# Mutating a nanobody against a bacterial GIY-YIG nuclease family protein

The target was a bacterial protein of the GIY-YIG nuclease family, possibly a single domain of it. The site combined strand residues with neighbouring helices and loops, and the binder was a nanobody of 115 residues.

Target sequence: MAVKRKTWLVYIVQCEDGTLYTGITNRLEHRLAMHNLGKGARYTQSRRPVTLVYQQNARNKSFAAKKEARIKSLSRQEKLTLIRKTSLNREPG

Starting nanobody: QVQLQESGGGLVQAGGSLRLSCAASGSISDSYTVTWYRQAPGKQREWVATMFGNGSTTYASSVEGRFTLSRDNAKNTVYLQMNSLKPEDTAVYYCNLFSEDRTYWGQGTQVTVSS

A model of the two together, with the target as the first chain:
Amino acid sequence: MAVKRKTWLVYIVQCEDGTLYTGITNRLEHRLAMHNLGKGARYTQSRRPVTLVYQQNARNKSFAAKKEARIKSLSRQEKLTLIRKTSLNREPG
Amino acid sequence: QVQLQESGGGLVQAGGSLRLSCAASGSISDSYTVTWYRQAPGKQREWVATMFGNGSTTYASSVEGRFTLSRDNAKNTVYLQMNSLKPEDTAVYYCNLFSEDRTYWGQGTQVTVSS
């Protein structure tokens, strides 16, 4: 009955070497599979497996890209704080 | 300092149910993310489902509607309820826990679904 909604989101994965990689997608399952098949991004290809540690919905691709840029500008510690804090209460909206 | 223990695997007939547990012990924050993965022999590890610290969940399309995550915060345990099991769900199931700046892996629990 329900139409599957393809919601844009920003996500962070932790790579095998402990580093964090940020991306956007409207097909999270597919994107994660591509990363772990070595077909996702050059950065993650040699750092597999990757594990999902953060996601945040966005209204559309443009908002997802803005969120991605903000997250990529953060230090590692700021990203870790984001992962910890955003899990508490807020949905994009 | 965190130890993970998966449990609840076993042999079940197609159409049956199992509940997997991923229990964390040791010093752990109250905001953690748990992800289930599975790996069948000869296949690549496959993402199954994630529960984030705020309780929100996301599922692989192959299990959506059949698998449900839940959490018991008092026990630091995340459950994966697996209903309507199919032979293609046969795999070793691993939990991964992300807390603060580290991830931890369990050793896996075997799920075998017979037709």
């Amino acid at each position: 009955m329900a139409v599957k909604r393809k919601t844009w989101l920003v996500y962070i994965v932790q790579c095998e070497d402990g580093t964090l990689y940020t991306g956007i997608t409207n097909r999270l399952e597919h994107r994660l599979a591509m990363h772990n098949l070595g077909k996702g991004a050059r950065y993650t290809q040699s750092r597999r497996p990757v594990t999902l540690v953060y996601q945040q919905n966005a209204r559309n691709k443009s908002f997802a890209a803005k969120k991605e840029a903000r997250i990529k500008s953060l230090s590692r510690q700021e990203k870790l704080t984001l992962i910890r804090k955003t899990s508490l209460n807020r949905e994009p909206g | 300092q965190v130890q993970l223990q998966e449990s609840g695997g076993g042999l079940v007939q197609a159409g049956g149910s199992l509940r997997l547990s991923c229990a964390a012990s040791g010093s752990i924050s109250d905001s953690y993310t748990v992800t289930w993965y599975r790996q069948a022999p000869g296949k690549q590890r496959e993402w199954v489902a994630t529960m984030f610290g705020n309780g929100s969940t996301t599922y692989a399309s192959s299990v959506e509607g059949r698998f449900t995550l839940s959490r018991d915060n008092a026990k630091n345990t995340v459950y994966l309820q697996m209903n309507s099991l199919k032979p293609e769900d046969t795999a070793v199931y691993y939990c991964n826990l992300f807390s603060e700046d580290r991830t931890y892996w369990g050793q896996g629990t075997q799920v075998t679904v017979s037709s």

Numbering runs sequentially along each chain and follows no antibody scheme. All structures and binding effects here were computed, and only experiments could confirm them.

At the outset, the nanobody's CDR2 and CDR3 loops lay against the target strand around Val53, CDR1 reached target Arg84, and the framework covered target Glu29, Leu32 and Thr51. Each step mutated the template, meaning the best design up to that point, and was compared with it.

## Step 1: tryptophan in place of Gly53

Tryptophan at binder position 53, in CDR2, scored far below the template and was discarded. The glycine had only grazed target Ser87, and the mutant could not be placed reliably on the target. The large indole ring probably found too little room.

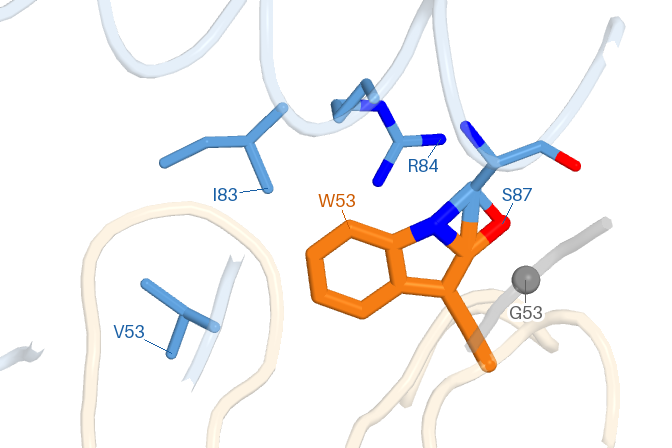
Tryptophan in place of Gly53 near target Val53, Ile83, Arg84 and Ser87, with the old side chain gray, the new one orange and target residues blue. In every panel, a dashed line is a polar contact in that particular model; a bond that most other predictions lack is treated as absent in the text.

## Step 2: aspartate in place of Ser31

Aspartate at CDR1 position 31 was expected to hurt binding and was not kept. The serine had formed a hydrogen bond with the backbone of target Arg84, whereas the mutant's position was uncertain. A negative charge might seem suited to an arginine, but a carboxylate cannot donate a hydrogen bond as a hydroxyl can, and is costly to bury.

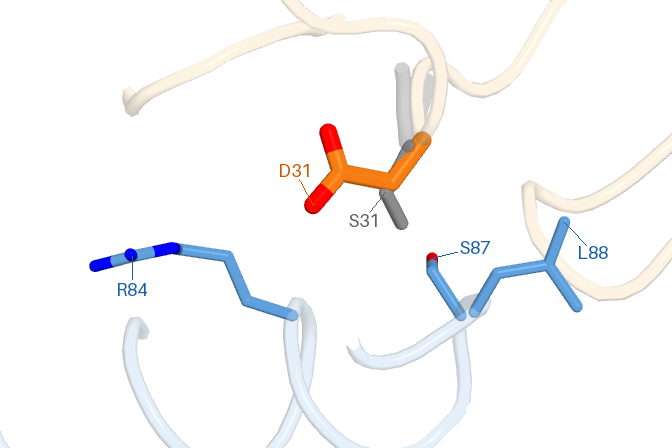
Aspartate in place of Ser31, with target Arg84, Ser87 and Leu88.

## Step 3: alanine in place of Gly53

With alanine at position 53, the design scored above the template and replaced it. A faint contact with target Ser87 gave way to light contacts with Ile83 and Arg84, and the backbone of binder Asp101 gained a hydrogen bond to target Gln14. A methyl group may have filled a space too small for tryptophan, or steadied the loop.

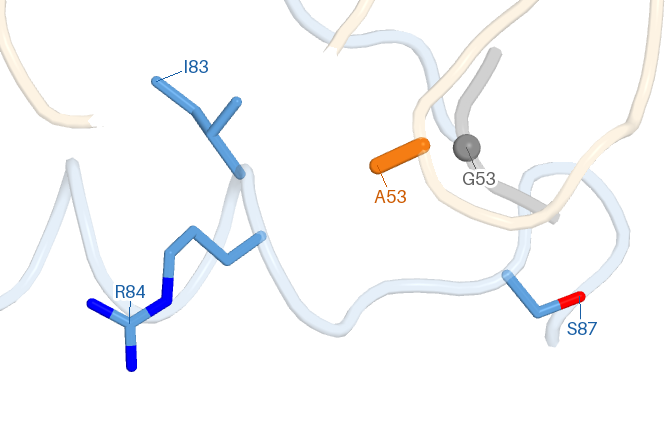
Alanine in place of Gly53, with target Ile83, Arg84 and Ser87.

## Step 4: isoleucine in place of Phe52

Isoleucine at CDR2 position 52 was expected to hurt binding greatly, so phenylalanine stayed. Its ring had stretched across target Leu52, Val53, Tyr54 and Gln55, and without it no dependable complex emerged. Isoleucine is also hydrophobic, which suggested that the ring's broad, flat shape mattered.

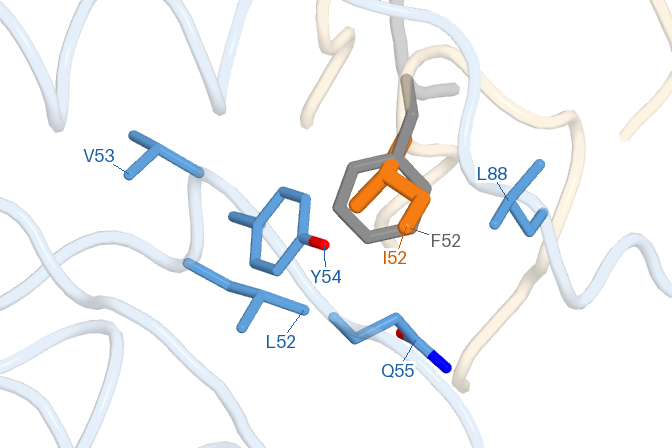
Isoleucine in place of Phe52, with target Leu52, Val53, Tyr54, Gln55 and Leu88.

## Step 5: serine in place of Thr50

Serine at CDR2 position 50 scored far above the template and was carried forward. Threonine had pressed against target Leu52, which serine only brushed. Elsewhere, binder Thr33 settled against target Val53 and bonded to its backbone, while binder Tyr37 gained a hydrogen bond to the Leu52 backbone. The bond from binder Asp101 to target Gln14 was lost. Removing a methyl group apparently let neighbouring residues sit closer to the strand.

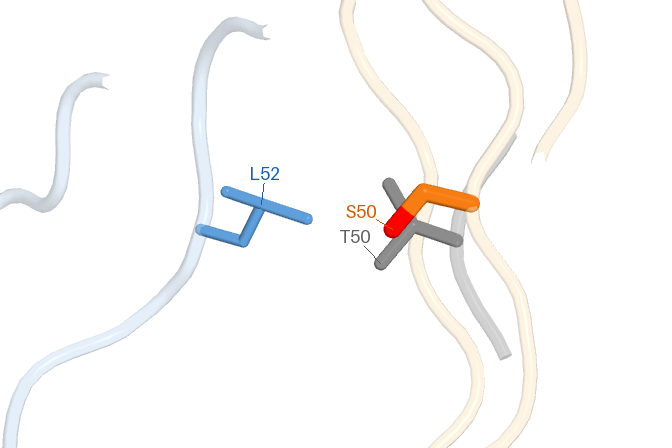
Serine in place of Thr50, with target Leu52.

## Step 6: tyrosine in place of Ser31

A tyrosine at position 31 scored below the template and was set aside. Serine had both rested against target Arg84 and bonded to its backbone; tyrosine kept only the packing. Binder Asn54 also lost contact with target Thr86, hinting that the bulky ring disturbed the fit along this loop.

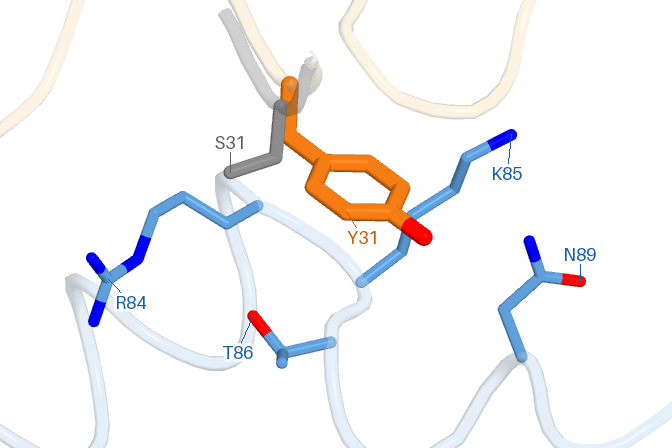
Tyrosine in place of Ser31, with target Arg84, Lys85, Thr86 and Asn89.

## Step 7: threonine in place of both Ser50 and Asn54

Threonines at CDR2 positions 50 and 54 were together expected to hurt binding severely, and neither was kept. Asn54 had lain against target Thr86 and Ser87, with a backbone-to-backbone hydrogen bond to Lys85, whereas Thr54 merely skimmed that loop. Thr50 leaned on target Leu52 again, and binder Thr33 lost its hold on Val53, reversing gains from step 5. New framework and CDR3 contacts at target Val50 and Thr51 did not compensate. Either mutation could have contributed.

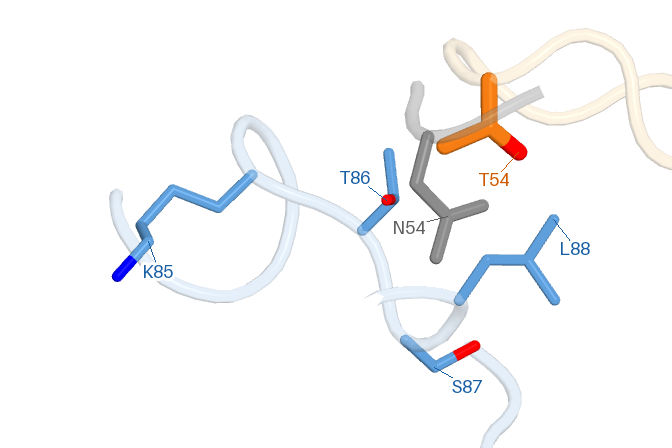
Threonine in place of Asn54, with target Lys85, Thr86, Ser87 and Leu88.

## Step 8: valine in place of Thr33 and glycine in place of Thr103

Valine at CDR1 position 33, paired with glycine at CDR3 position 103, was expected to help, and the pair entered the template. Valine gave up threonine's hydrogen bond but stayed against target Val53, a suitably nonpolar partner. Glycine bonded to target Gln14 through its backbone, replacing the threonine's bond. Binder Asp101 regained its own backbone bond to Gln14 while losing a salt bridge with target Arg76. The gain could not be assigned to either mutation alone.

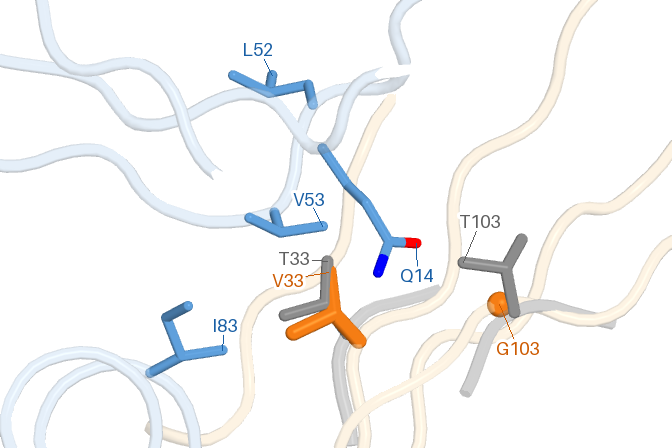
Valine in place of Thr33 and glycine in place of Thr103, with target Gln14, Leu52, Val53 and Ile83.

## Step 9: tryptophan in place of Val33, glutamine in place of Phe52 and tyrosine in place of Glu100

Tryptophan 33, glutamine 52 and tyrosine 100 together scored far below the template and were dropped. The mutant had no trustworthy binding arrangement. Val33 and Phe52 had both covered target Val53, while Glu100 in CDR3 had only light contact with Leu80 and Arg84. Losing the ring at 52 was a plausible cause, given step 4, although crowding by the new aromatic residues could not be excluded.

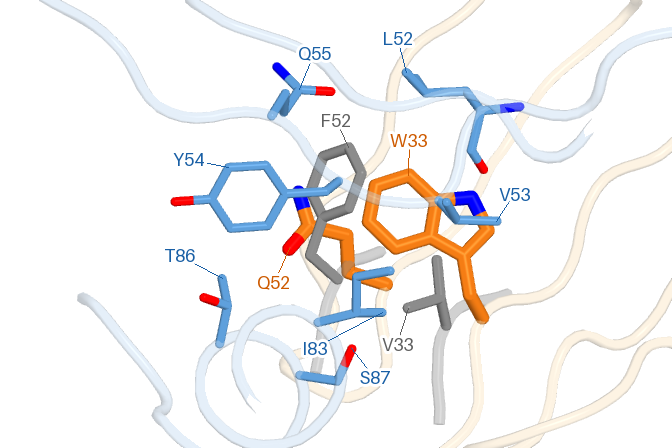
Tryptophan in place of Val33 and glutamine in place of Phe52, with target Leu52 to Gln55, Ile83, Thr86 and Ser87.

## Step 10: aspartate in place of Ser31 and leucine in place of Phe98

Combining aspartate 31 with leucine at CDR3 position 98 was expected to hurt binding badly, and the template stood. Ser31 had held target Arg84, and Phe98 had sat among target Gln14, Val53, Leu80 and Ile83. The mutant's placement was unresolved. Leucine may have underfilled this largely hydrophobic patch, but aspartate had already been unfavourable alone.

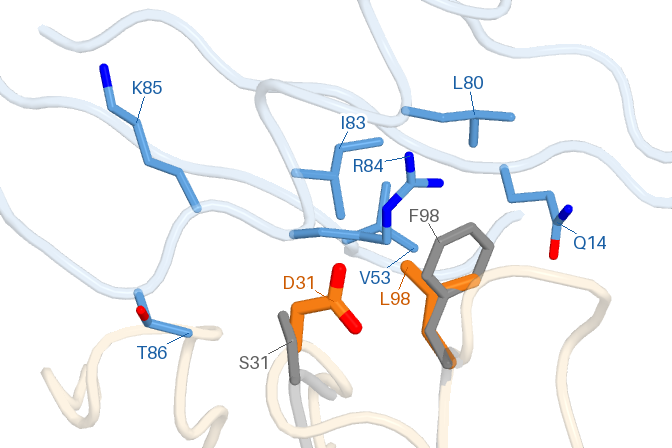
Leucine in place of Phe98 and aspartate in place of Ser31, overlaid on the template's pose, with target Gln14, Val53, Leu80, Ile83 and Arg84.

## Step 11: threonine in place of Ser31, serine in place of Thr58 and leucine in place of Phe98

The design with threonine 31, serine 58 and leucine 98 scored far below the template and was abandoned. It too lacked a reliable position on the target. Besides altering Ser31 and Phe98, it shortened a CDR2 side chain that had rested on target Gln55. Leucine 98 was common to this step and the previous one, which cast suspicion on it without isolating its effect.

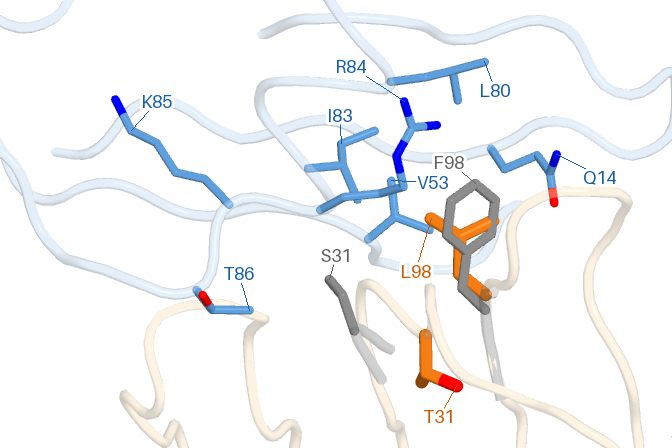
Leucine in place of Phe98 and threonine in place of Ser31, overlaid on the template's pose, with target Gln14, Val53, Leu80, Ile83 and Arg84.

## Step 12: asparagine in place of Ser31

Asparagine at position 31 scored about level with the template, which kept its serine. It stayed against target Arg84 without the backbone hydrogen bond, so that bond appeared dispensable. Because asparagine resembles aspartate in shape, the comparison pointed to charge as the difficulty in step 2.

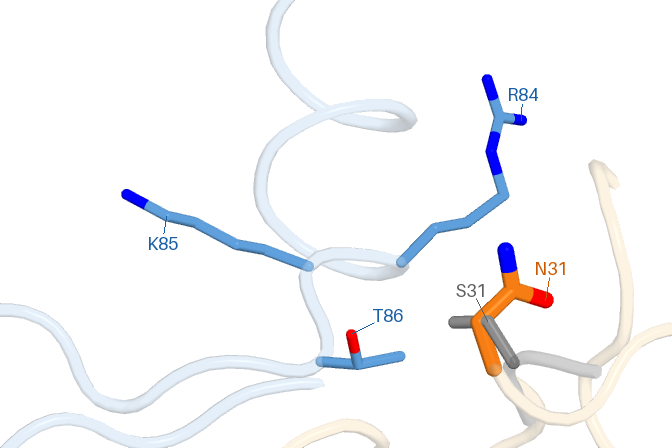
Asparagine in place of Ser31, with target Arg84, Lys85 and Thr86.

## Step 13: threonine in place of Ser31

On its own, threonine at position 31 was expected to hurt binding markedly and was rejected. Despite retaining a hydroxyl, it lost the hydrogen bond and scarcely reached target Arg84. Binder Trp47 also parted from target Leu28, and binder Asn54 lost its backbone bond to Lys85. Branching close to the backbone may have shifted the nanobody, and this mutation could by itself have explained the poor score in step 11.

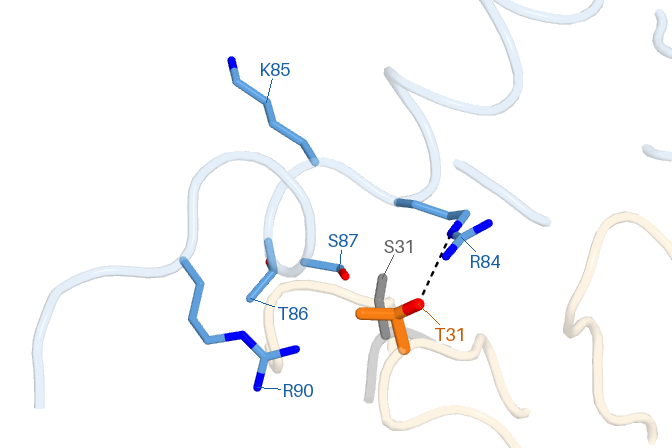
Threonine in place of Ser31, with target Arg84, Lys85, Thr86, Ser87 and Arg90.

## Step 14: threonine in place of Asn96 and lysine in place of Arg102

Two CDR3 mutations, threonine 96 and lysine 102, scored far below the template and were not adopted. Threonine turned a slight contact with target Thr51 into a hydrogen bond, while lysine, like arginine, hardly touched Gln14. However, binder Tyr37 and Asn54 lost their bonds to the target backbone, and Trp47 left target Leu28. These losses seemed to outweigh the new bond, though the contacts did not reveal which mutation caused them.

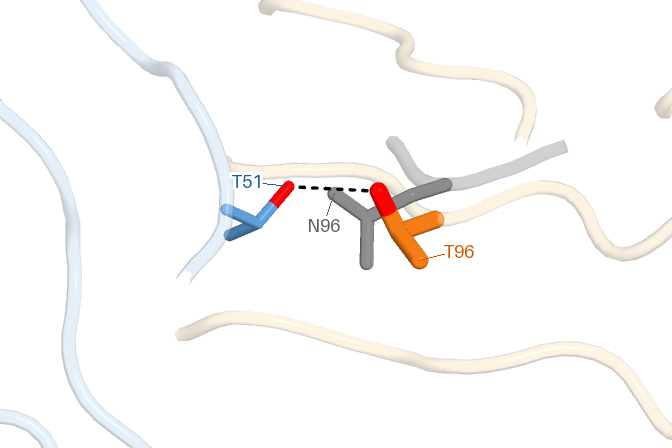
Threonine in place of Asn96, with target Thr51.

## Step 15: methionine in place of Ser50 and lysine in place of Ala53

Methionine 50 with lysine 53 was expected to hurt binding heavily, leaving the template unchanged. The small residues had sat beside target Leu52 and Arg84, respectively. The mutant adopted a different pose, with methionine against target Glu29, Leu32 and Ala33, and lysine forming a salt bridge with Glu29. The longer side chains probably could not fit the original arrangement.

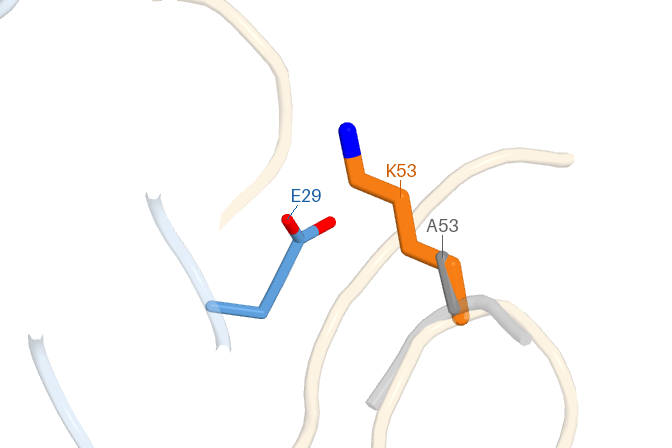
Lysine in place of Ala53, with target Glu29 and the old binder overlaid on the new pose.

## Step 16: asparagine in place of Tyr32, methionine in place of Val34 and serine in place of Thr58

Asparagine 32, methionine 34 and serine 58 together scored above the template, and all were retained. Serine formed a hydrogen bond with the polar target residue Gln55, against which threonine had simply rested. The two CDR1 positions made no consistent target contact before or after. The new bond offered one explanation, but an indirect effect on the shape of CDR1 was also possible.

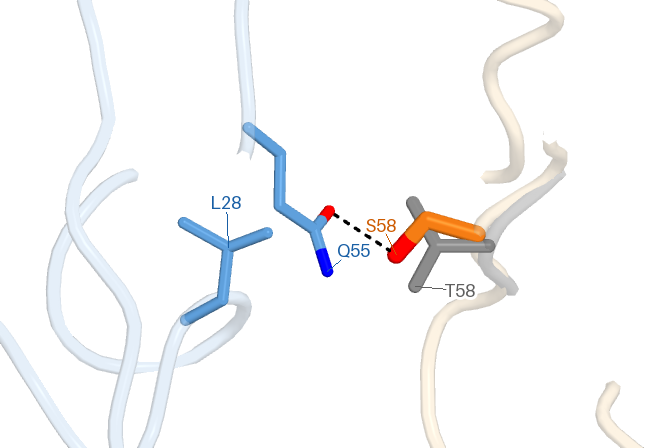
Serine in place of Thr58, with target Leu28 and Gln55.

## Step 17: asparagine in place of Ser58 and leucine in place of Asn96

Asparagine 58 with leucine 96 was expected to hurt binding substantially and was discarded. Asparagine kept the bond to target Gln55 and added packing, while leucine sat more firmly on target Thr51 than Asn96 had. Yet binder Ser31 and Tyr37 lost their bonds to the target backbone, and Trp47 lost Leu28. As in step 14, closer local contact appeared to come at the expense of the wider fit.

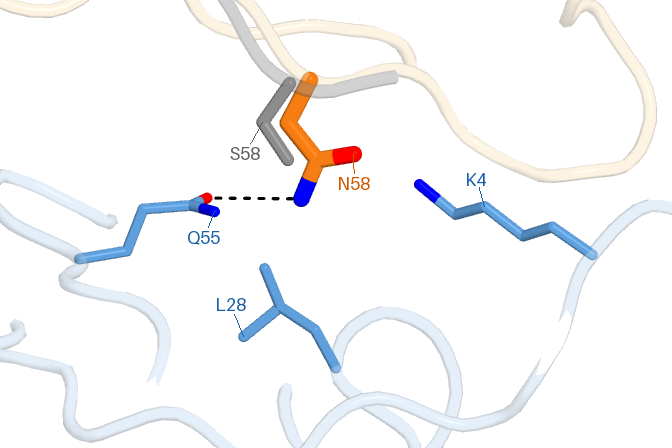
Asparagine in place of Ser58, with target Lys4, Leu28 and Gln55.

## The resulting design

The best design was that of step 16, which scored far above the starting nanobody and had a confidently predicted interface. It carried Asn32, Val33, Met34, Ser50, Ala53, Ser58 and Gly103.

Final nanobody: QVQLQESGGGLVQAGGSLRLSCAASGSISDSNVMTWYRQAPGKQREWVASMFANGSTSYASSVEGRFTLSRDNAKNTVYLQMNSLKPEDTAVYYCNLFSEDRGYWGQGTQVTVSS

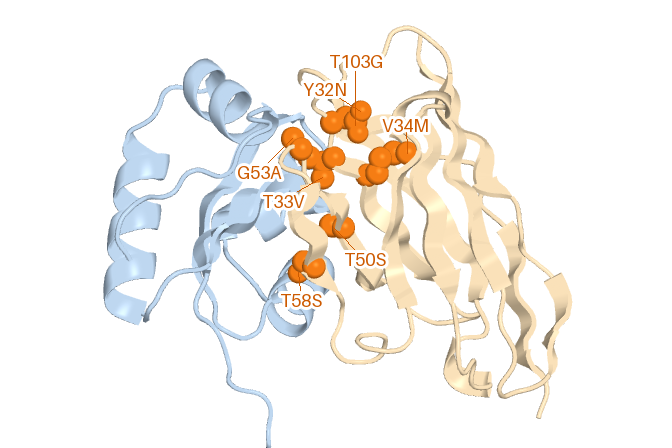
The final complex, with the target pale blue, the binder pale orange and side chains that differ from the start as orange spheres.

## What the predictions favoured

The predictions favoured covering the target strand from Thr51 to Gln55 with binder Phe52, supported by Val33 and a Tyr37 hydrogen bond to the backbone. Binder Phe98 filled the patch by target Leu80 and Ile83, although its ring was never tested in isolation. Framework Trp47 and Ser61, never mutated, held the helix around target Glu29. At the margins, binder Asn54 bonded to the target Lys85 backbone, Ser58 to Gln55, and the CDR3 backbone at 101 and 103 to Gln14.

Small side chains were preferred where the fit appeared tight: serine at binder position 50, alanine at 53, and serine or asparagine at 31. The predictions argued against bulk at 50 and 53, against aspartate, tyrosine or threonine at 31, and against removing the ring at 52. Replacing Asn96 also looked unfavourable, though it was only tried alongside other mutations. Added local contacts did not raise predicted binding when established hydrogen bonds to the target backbone were lost with them.